# Minibinder interface with a reverse transcriptase zinc-binding domain-containing protein

The target was the reverse transcriptase zinc-binding domain-containing protein from Deinandra increscens subsp. villosa, possibly a single domain of it.

Target sequence: MHCNRNNQNACIAVSAGISGTCEEDQAQVESNGWVPRKVNIMIWRAIQERILTMKVLSYRDILIHSSSHCPMCQEEDETVNHLYTSCPWLIPFWARLAVWFKVNPIFAFEFLDITDFYKFYSGSPKRKKLIHVIIYVATWIIRKARYSKVFEGKSTSPDQILGETQSMAYLRIKSKAKLEVSWENWTAFDFIM

Starting binder: MEEKKRRYFPLLGDMAGLLSAAGLMNAADEREYRRIRRMIEEAESDEDFADVFDAYFDWVGSD

Predicted complex (target, then binder):
């Protein structure tokens, strides 16, 4: 139940001492200045399933397509969770990302599992902040690739998504962080933080 | 109105709306919004719409 502080009604979750229900219902997107601010807003909305997906666009009578099916795989309705976690088009990208990060395969059941991944990454706080940037940039590049398909009819491969993610994240850390890393070491994920 | 314009106008409006509701629509964003909106209005070719796509995603991915 959502707490409504402007109404005379008391929030049941607050009166029962379940403080986490109101706070846990809110998106827990940690601010990271290395991530572009509009990308942060987009991810917050995506956690709330407010990003314009084929299902949402079809519902709003905005989309011209005849189906709410995912334009990338054509197998299921497109939701935020499907697009980012279970779409066959995207699974190879997560596999390649895990190889780059030198971690076990990344499995997620919902979008929040992806956006929270950096919290569970084994490393220094600065390393976690870097993983945070890379994951958030990746979700942005995935959305861009999806829109390139829908709006321009152009297909994007998992390797292209990885390359764009690596490039954009690299530029962000060069301009916002004090990390001195060559492109070679960056793409090898071989540097000290 | 052409089919691609019907796709791009809502995309642009949705981002501008998110920024406005959050109180984050600064003067540079307002200029980019108007510039991209004009690009959509004047677009007549696939090449024009490829430029619209790039402008929109560059705007969203920038600070």
């Amino acid at each position: 139940m959502h707490c409504n502080r402007n109404n005379q009604n008391a929030c049941i979750a607050v009166s029962a001492g379940i403080s986490g229900t109101c706070e846990e219902d809110q998106a827990q997107v940690e601010s990271n200045g290395w991530v572009p601010r509009k990308v942060n807003i987009m991810i917050w909305r995506a956690i709330q399933e407010r990003i314009l997906t084929m299902k949402v666009l079809s519902y709003r009578d905005i989309l011209i397509h005849s189906s709410s099916h995912c334009p990338m795989c054509q197998e299921e309705d497109e939701t935020v969770n499907h697009l980012y976690t279970s779409c066959p088009w995207l699974i190879p990208f997560w596999a390649r990302l895990a190889v780059w990060f030198k971690v076990n395969p990344i499995f997620a059941f919902e979008f929040l599992d992806i956006t929270d991944f950096y919290k569970f990454y084994s490393g220094s706080p600065k390393r976690k902040k870097l993983i945070h940037v890379i994951i958030y940039v990746a979700t942005w590049i995935i959305r861009k690739a999806r829109y390139s398909k829908v709006f321009e009819g152009k297909s994007t491969s998992p390797d292209q998504i990885l390359g764009e993610t690596q490039s954009m994240a690299y530029l962000r850390i060069k301009s916002k962080a004090k990390l001195e890393v060559s492109w070679e070491n960056w793409t090898a994920f071989d540097f000290i933080m | 109105m052409e089919e691609k314009k019907r796709r791009y106008f809502p995309l642009l409006g949705d981002m501008a709306g998110l920024l406005s509701a959050a109180g984050l629509m600064n003067a540079a964003d307002e200029r980019e919004y108007r510039r991209i909106r004009r690009m959509i209005e004047e677009a007549e070719s696939d090449e024009d719409f490829a430029d619209v796509f790039d402008a929109y995603f560059d705007w969203v991915g920038s600070d």

All structures and outcomes here were computed, and none was tested by experiment.

## Helix 1 and the target surface around F151

Trial 1 changed the binder's R to T at position 7 and L to M at position 19, both in helix 1, and predicted affinity fell. R7 had rested against the target's F151 and hydrogen bonded to the backbone of V150; the shorter threonine kept only the F151 contact. M19 lay against target K38 as leucine had. The binder's K4 and Y8 also lost their polar links to target E152, so a thinner polar network may explain the decline.

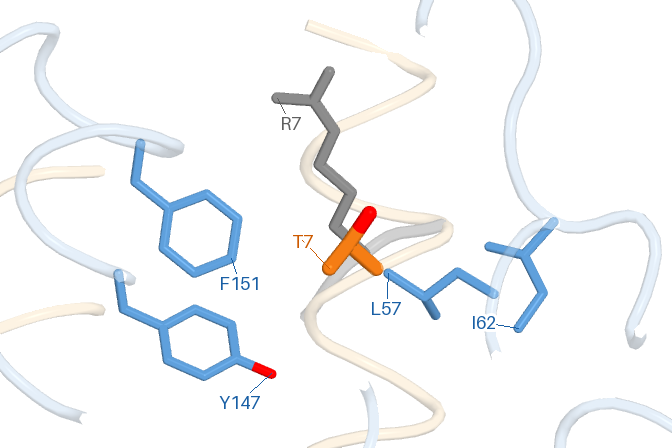
R to T at position 7 near target Y147 and F151, with the old binder laid onto the new pose, the old side chain gray, the new one orange and target residues blue. Throughout, dashed lines are the polar contacts of just the one model drawn; the text counts only contacts that most of the models share.

Trial 2 combined R to Y at position 7, D to E at position 29 and A to L at position 50, and was predicted to bind worse than the start. Y7 reached the target's L57, Y147 and F151 but gave up the bond to V150. In helix 2, D29 had paired with both R37 and K38 of the target, whereas the longer glutamate held only K38. L50, in helix 3, leaned on target E152. The added packing apparently did not repay the lost polar contacts.

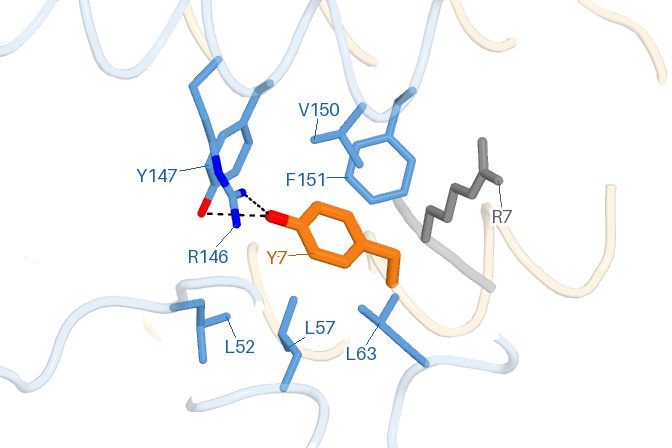
R to Y at position 7, with target L57, Y147, V150 and F151.

## The loops and the central helical face

Trial 3 changed two loop residues, L to N at position 24 and D to P at position 63, and predicted affinity fell sharply. L24 had covered target I41 while its backbone bonded to R37, and D63 had formed salt bridges with target R172 and K176. The variant could not be placed reliably, so its contacts were unknown. Losing either a hydrophobic contact or an acidic side chain could have mattered.

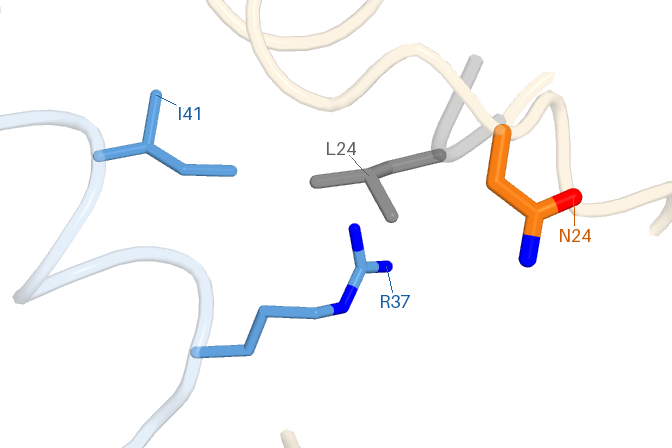
L to N at position 24, beside target R37 and I41.

In trial 4, L to F at position 11, L to K at position 18 and F to H at position 53 gave a design predicted to bind far worse. In helix 1, L11 had sat against target Y147 and F151, and L18 against I41 and R45. F53, in helix 3, had spanned target K144, Y147, S148 and E152. No dependable complex emerged. Plausible causes included crowding at 11, a positive charge facing R45 and a smaller, more polar ring at 53.

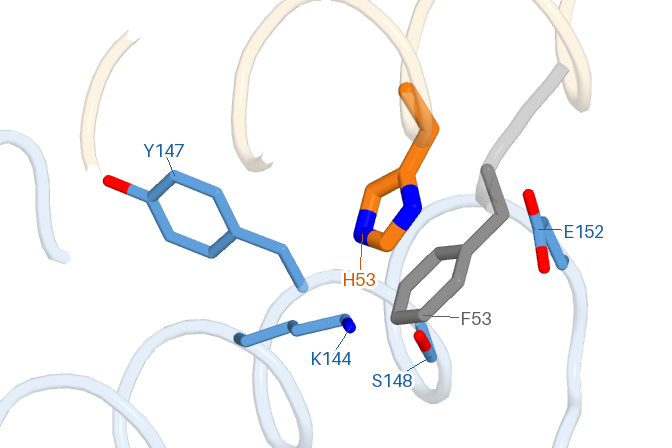
F to H at position 53, with target K144, Y147, S148 and E152.

Trial 5 brought D to F at position 14, L to V at position 24 and F to Q at position 57, with a large fall in predicted affinity. The binding arrangement became uncertain. The changes removed the helix 1 charge that paired with target R45, shortened the loop side chain over I41 and replaced the helix 3 ring lying on W140, K144 and Y147. Glutamine seemed a poor match for that largely aromatic patch, though it was not tested alone.

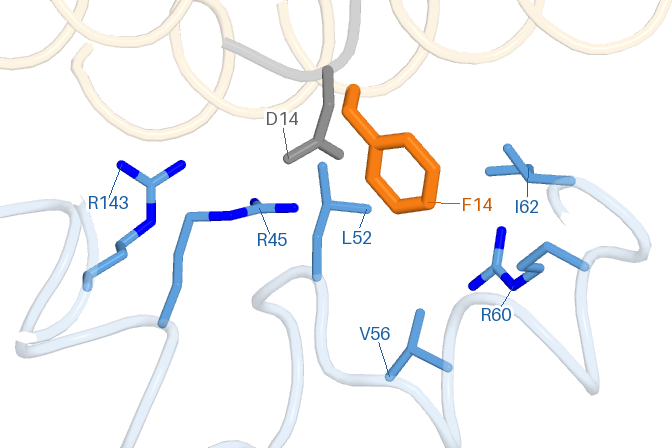
D to F at position 14, near target R45, L52, R60 and I62.

Trial 6 changed R to N at position 6 and L to P at position 11, both in helix 1, and was predicted to bind much worse. R6 had no consistent target partner, while L11 had contacted target Y147 and F151. With no trustworthy pose to inspect, the likelier suspect was proline, which lacks the backbone hydrogen needed within a helix.

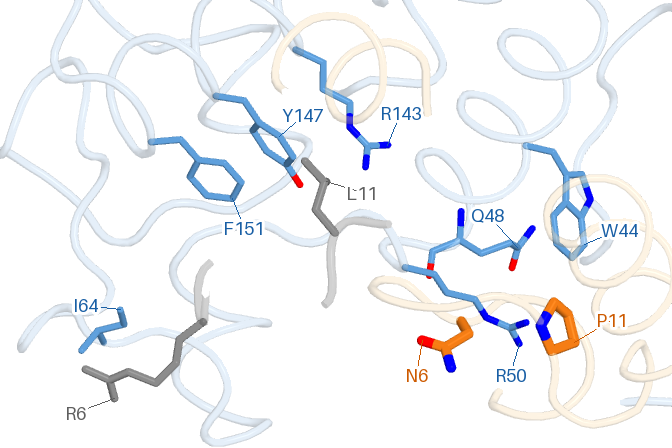
L to P at position 11 and R to N at position 6, laid onto the earlier design's pose, near target I64, Y147 and F151.

With F to Q at position 57 and D to Q at position 63 in trial 7, predicted affinity dropped steeply. Neutral amides replaced both the ring against target W140, K144 and Y147 and the acid facing R172 and K176. The new contacts could not be established, but the binder's C-terminal region may have lost its hold. The start remained the running best.

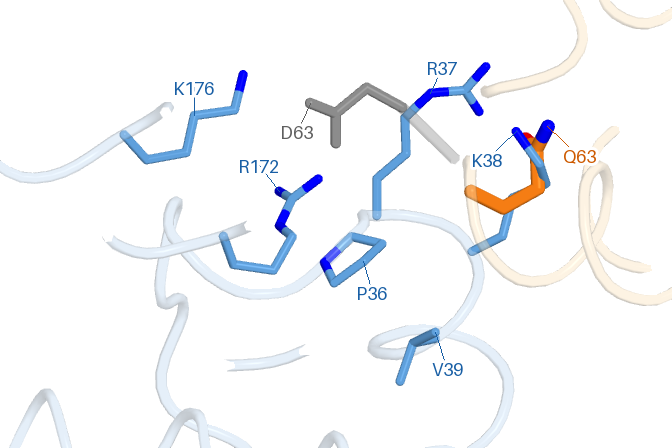
D to Q at position 63, laid onto the earlier design's pose, with target R37, K38, R172 and K176.

## The two ends of helix 1

Trial 8 changed L to W at position 18, L to Q at position 24 and G to A at position 61, and predicted affinity rose. W18 kept leucine's contacts with target I41 and R45 and extended to R50 and I51. A61, in helix 3, placed a methyl group against target W140, which glycine had only grazed. Q24 made little contact with target R37 and I41, and the binder's D14 lost its salt bridge to R45. Broader nonpolar packing probably outweighed these losses. All three changes entered the running best.

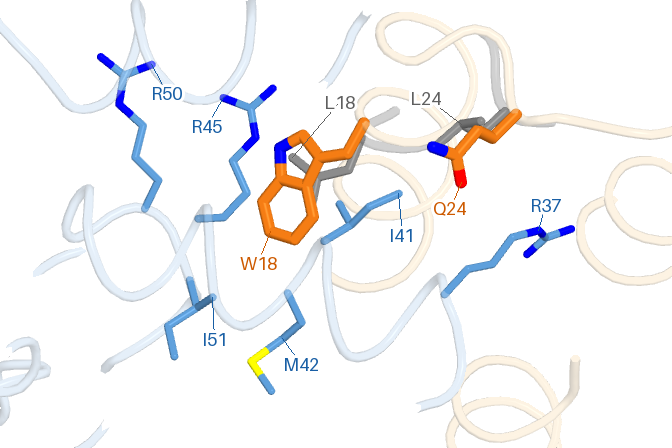
L to W at position 18 and L to Q at position 24, with target R37, I41, R45, R50 and I51.

Trial 9, R to L at position 7 with E to R at position 41, was predicted to bind better. In the running best, R7 lay against target M54 and F151 without its earlier hydrogen bond. Leucine contacted target L57 and F151, a nonpolar setting that plausibly suited it, and the binder's L11 and F53 also gained contact with F151. R41, in helix 2, had no lasting target contact, although an indirect effect remained possible. Both changes were carried forward.

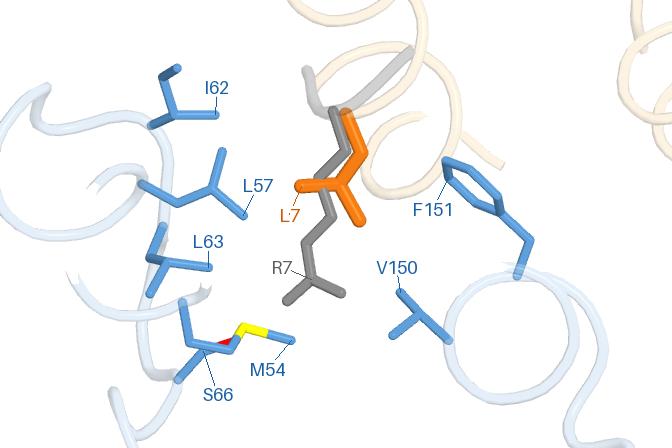
R to L at position 7, among target M54, L57 and F151.

Trial 10 changed P to G at position 10 and W to L at position 18, which lowered predicted affinity. P10 had rested on target I62, which glycine hardly reached. L18 retained target I41 and R45 but lacked tryptophan's contacts with M42 and I51. Several polar links returned elsewhere, apparently without making up for the smaller side chains.

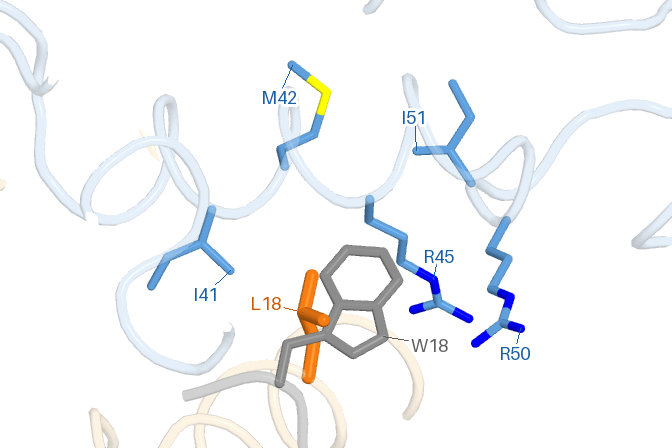
W to L at position 18, with target I41, M42, R45 and I51.

Trial 11 paired L to R at position 7 with W to L at position 18, and the design was predicted to bind worse. Restoring these starting residues cost the contacts with target L57, M42 and I51. Since the other accepted changes stayed in place, this supported the value of the binder's L7 and W18 as a pair, without separating their shares.

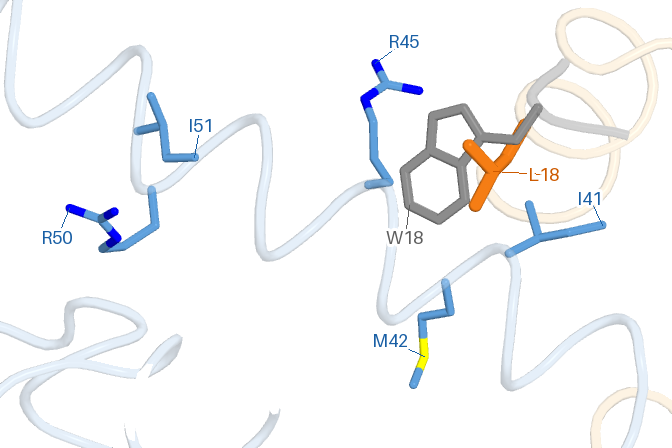
W to L at position 18, facing target I41, M42, R45, R50 and I51.

## Helix 3 and the C-terminal loop

Trial 12 made L to Q at position 19, F to M at position 57 and V to W at position 60, and predicted affinity fell a long way. L19 and V60 had both touched target K38, while V60 and F57 shared target W140. The variant had no reliable placement. Added polarity at 19, loss of the ring at 57 or excess bulk at 60 could each have disturbed this cluster.

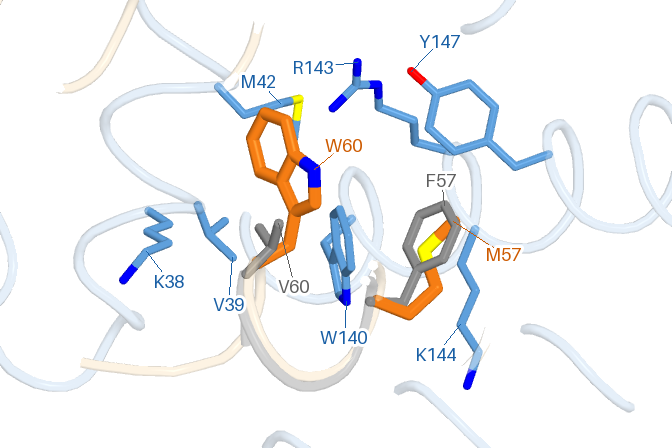
V to W at position 60 and F to M at position 57, with target K38, W140, K144 and Y147.

In trial 13, L to M at position 11, D to T at position 14 and F to L at position 53 left the design predicted to bind far worse. L11 had contacted target L52, Y147 and F151, D14 had by then paired with target R60, and F53 had covered the target helix from K144 to E152. The modelled complex was too uncertain to show what survived. Keeping 11 and 53 hydrophobic was not enough in this combination, suggesting that their shapes, the charge at 14 or both mattered.

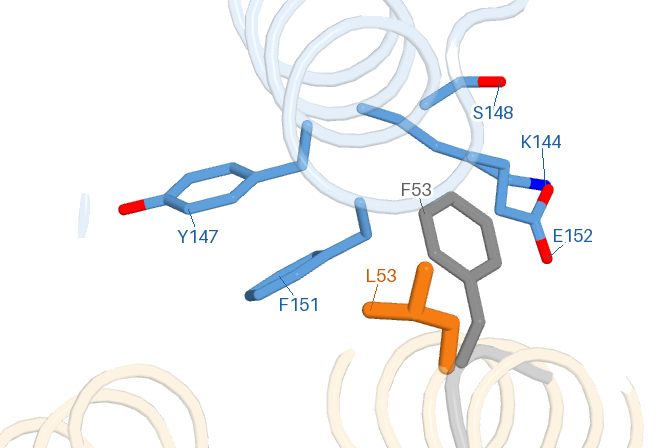
F to L at position 53, laid onto the earlier design's pose, with target K144, Y147, S148, F151 and E152.

Trial 14 changed D to A at position 51 and S to E at position 62, and predicted affinity stayed about level. Position 51, in helix 3, made no regular target contact with either side chain. In the terminal loop, S62 had hydrogen bonded to target K38 through both backbone and side chain, whereas E62 only brushed P36 and K38. Those bonds therefore seemed dispensable. The running best was left unchanged.

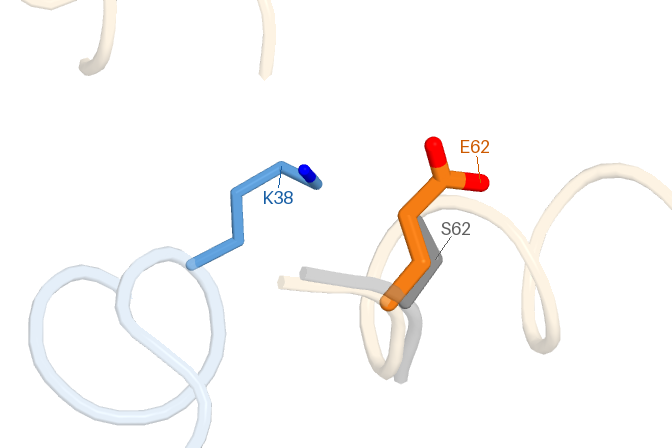
S to E at position 62, next to target K38.

Trial 15 combined F to L at position 57 with D to N at position 63, and predicted affinity fell heavily. Leucine offered less surface than the ring that had met target W140, K144 and Y147, and asparagine lacked the charge that had paired with R172 and K176. No pose was reliable enough to tell which loss counted.

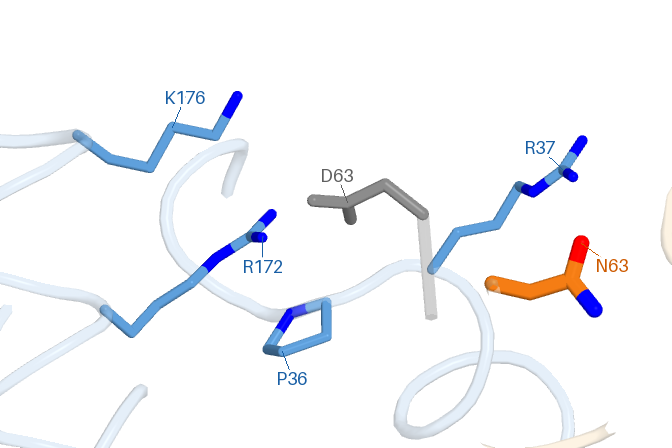
D to N at position 63, with target P36, R37, R172 and K176.

## The flank of helix 1

Trial 16 changed P to I at position 10 and D to G at position 14, and was predicted to bind far worse. I10 kept proline's contact with target I62 and added L52, which the binder's L11 lost. G14 gave up the salt bridge to target R60 and found no steady partner. The missing charge, together with glycine's tendency to loosen helices, was a plausible cause, though isoleucine could not be excluded.

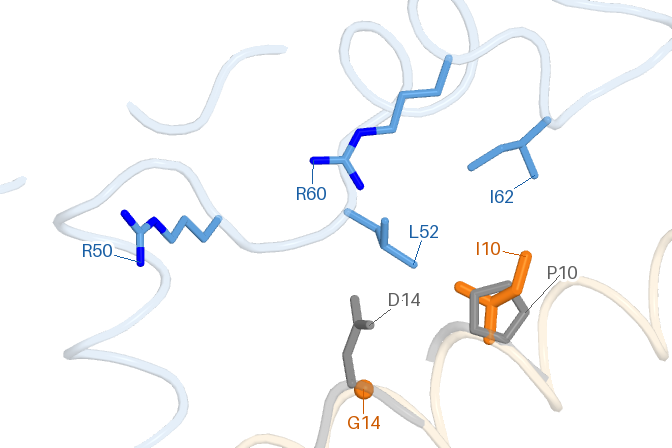
P to I at position 10 and D to G at position 14, with target R50, L52, R60 and I62.

Trial 17 changed A to M at position 21 and S to E at position 62, and predicted affinity rose. In helix 1, A21 had skimmed target R45, and methionine came only lightly against C11, W44 and R45. E62 again lost the hydrogen bonds to target K38. Its presence in the neutral trial 14 hinted that methionine was responsible, but these faint contacts did not explain the gain. Both changes were kept.

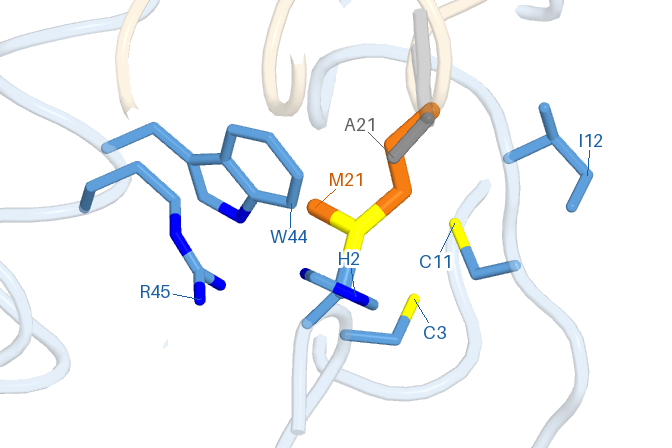
A to M at position 21, near target C11, W44 and R45.

## The whole interface

Trial 17 gave the best design overall, with a confidently modelled interface, and it was predicted to bind far better than the start. Its accumulated new residues were L7, W18, M21, Q24, R41, A61 and E62.

Final binder: MEEKKRLYFPLLGDMAGWLSMAGQMNAADEREYRRIRRMIREAESDEDFADVFDAYFDWVAED

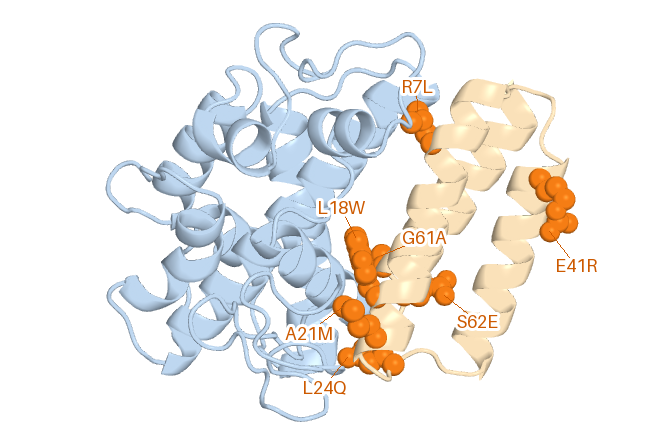
The final complex, with the target pale blue, the binder pale orange and side chains that differ from the start as orange spheres.

The predictions favored a hydrophobic face shared by binder helices 1 and 3. Helix 1 presented L7, Y8 and L11 around target F151, M15 and L19 against K38, and the broad ring of W18 over I41, R45 and I51. Helix 3 laid the aromatic F53 and F57 along target K144 and Y147, with the smaller V60 and A61 beside W140. Methionine at 21 accompanied a further gain for unclear reasons.

Around that face, the favored designs kept acids opposite the target's basic residues. In the final model, binder D14 paired with R60, D29 with R37 and K38, and D63 with R37 in place of its earlier partners R172 and K176.

The predictions disfavored every variant that replaced the binder's L11, F53 or F57, removed the charge at 14 or 63, or shrank W18 back to leucine. Each of those changes came with others, so they marked positions to treat cautiously, without proving that any one residue was indispensable.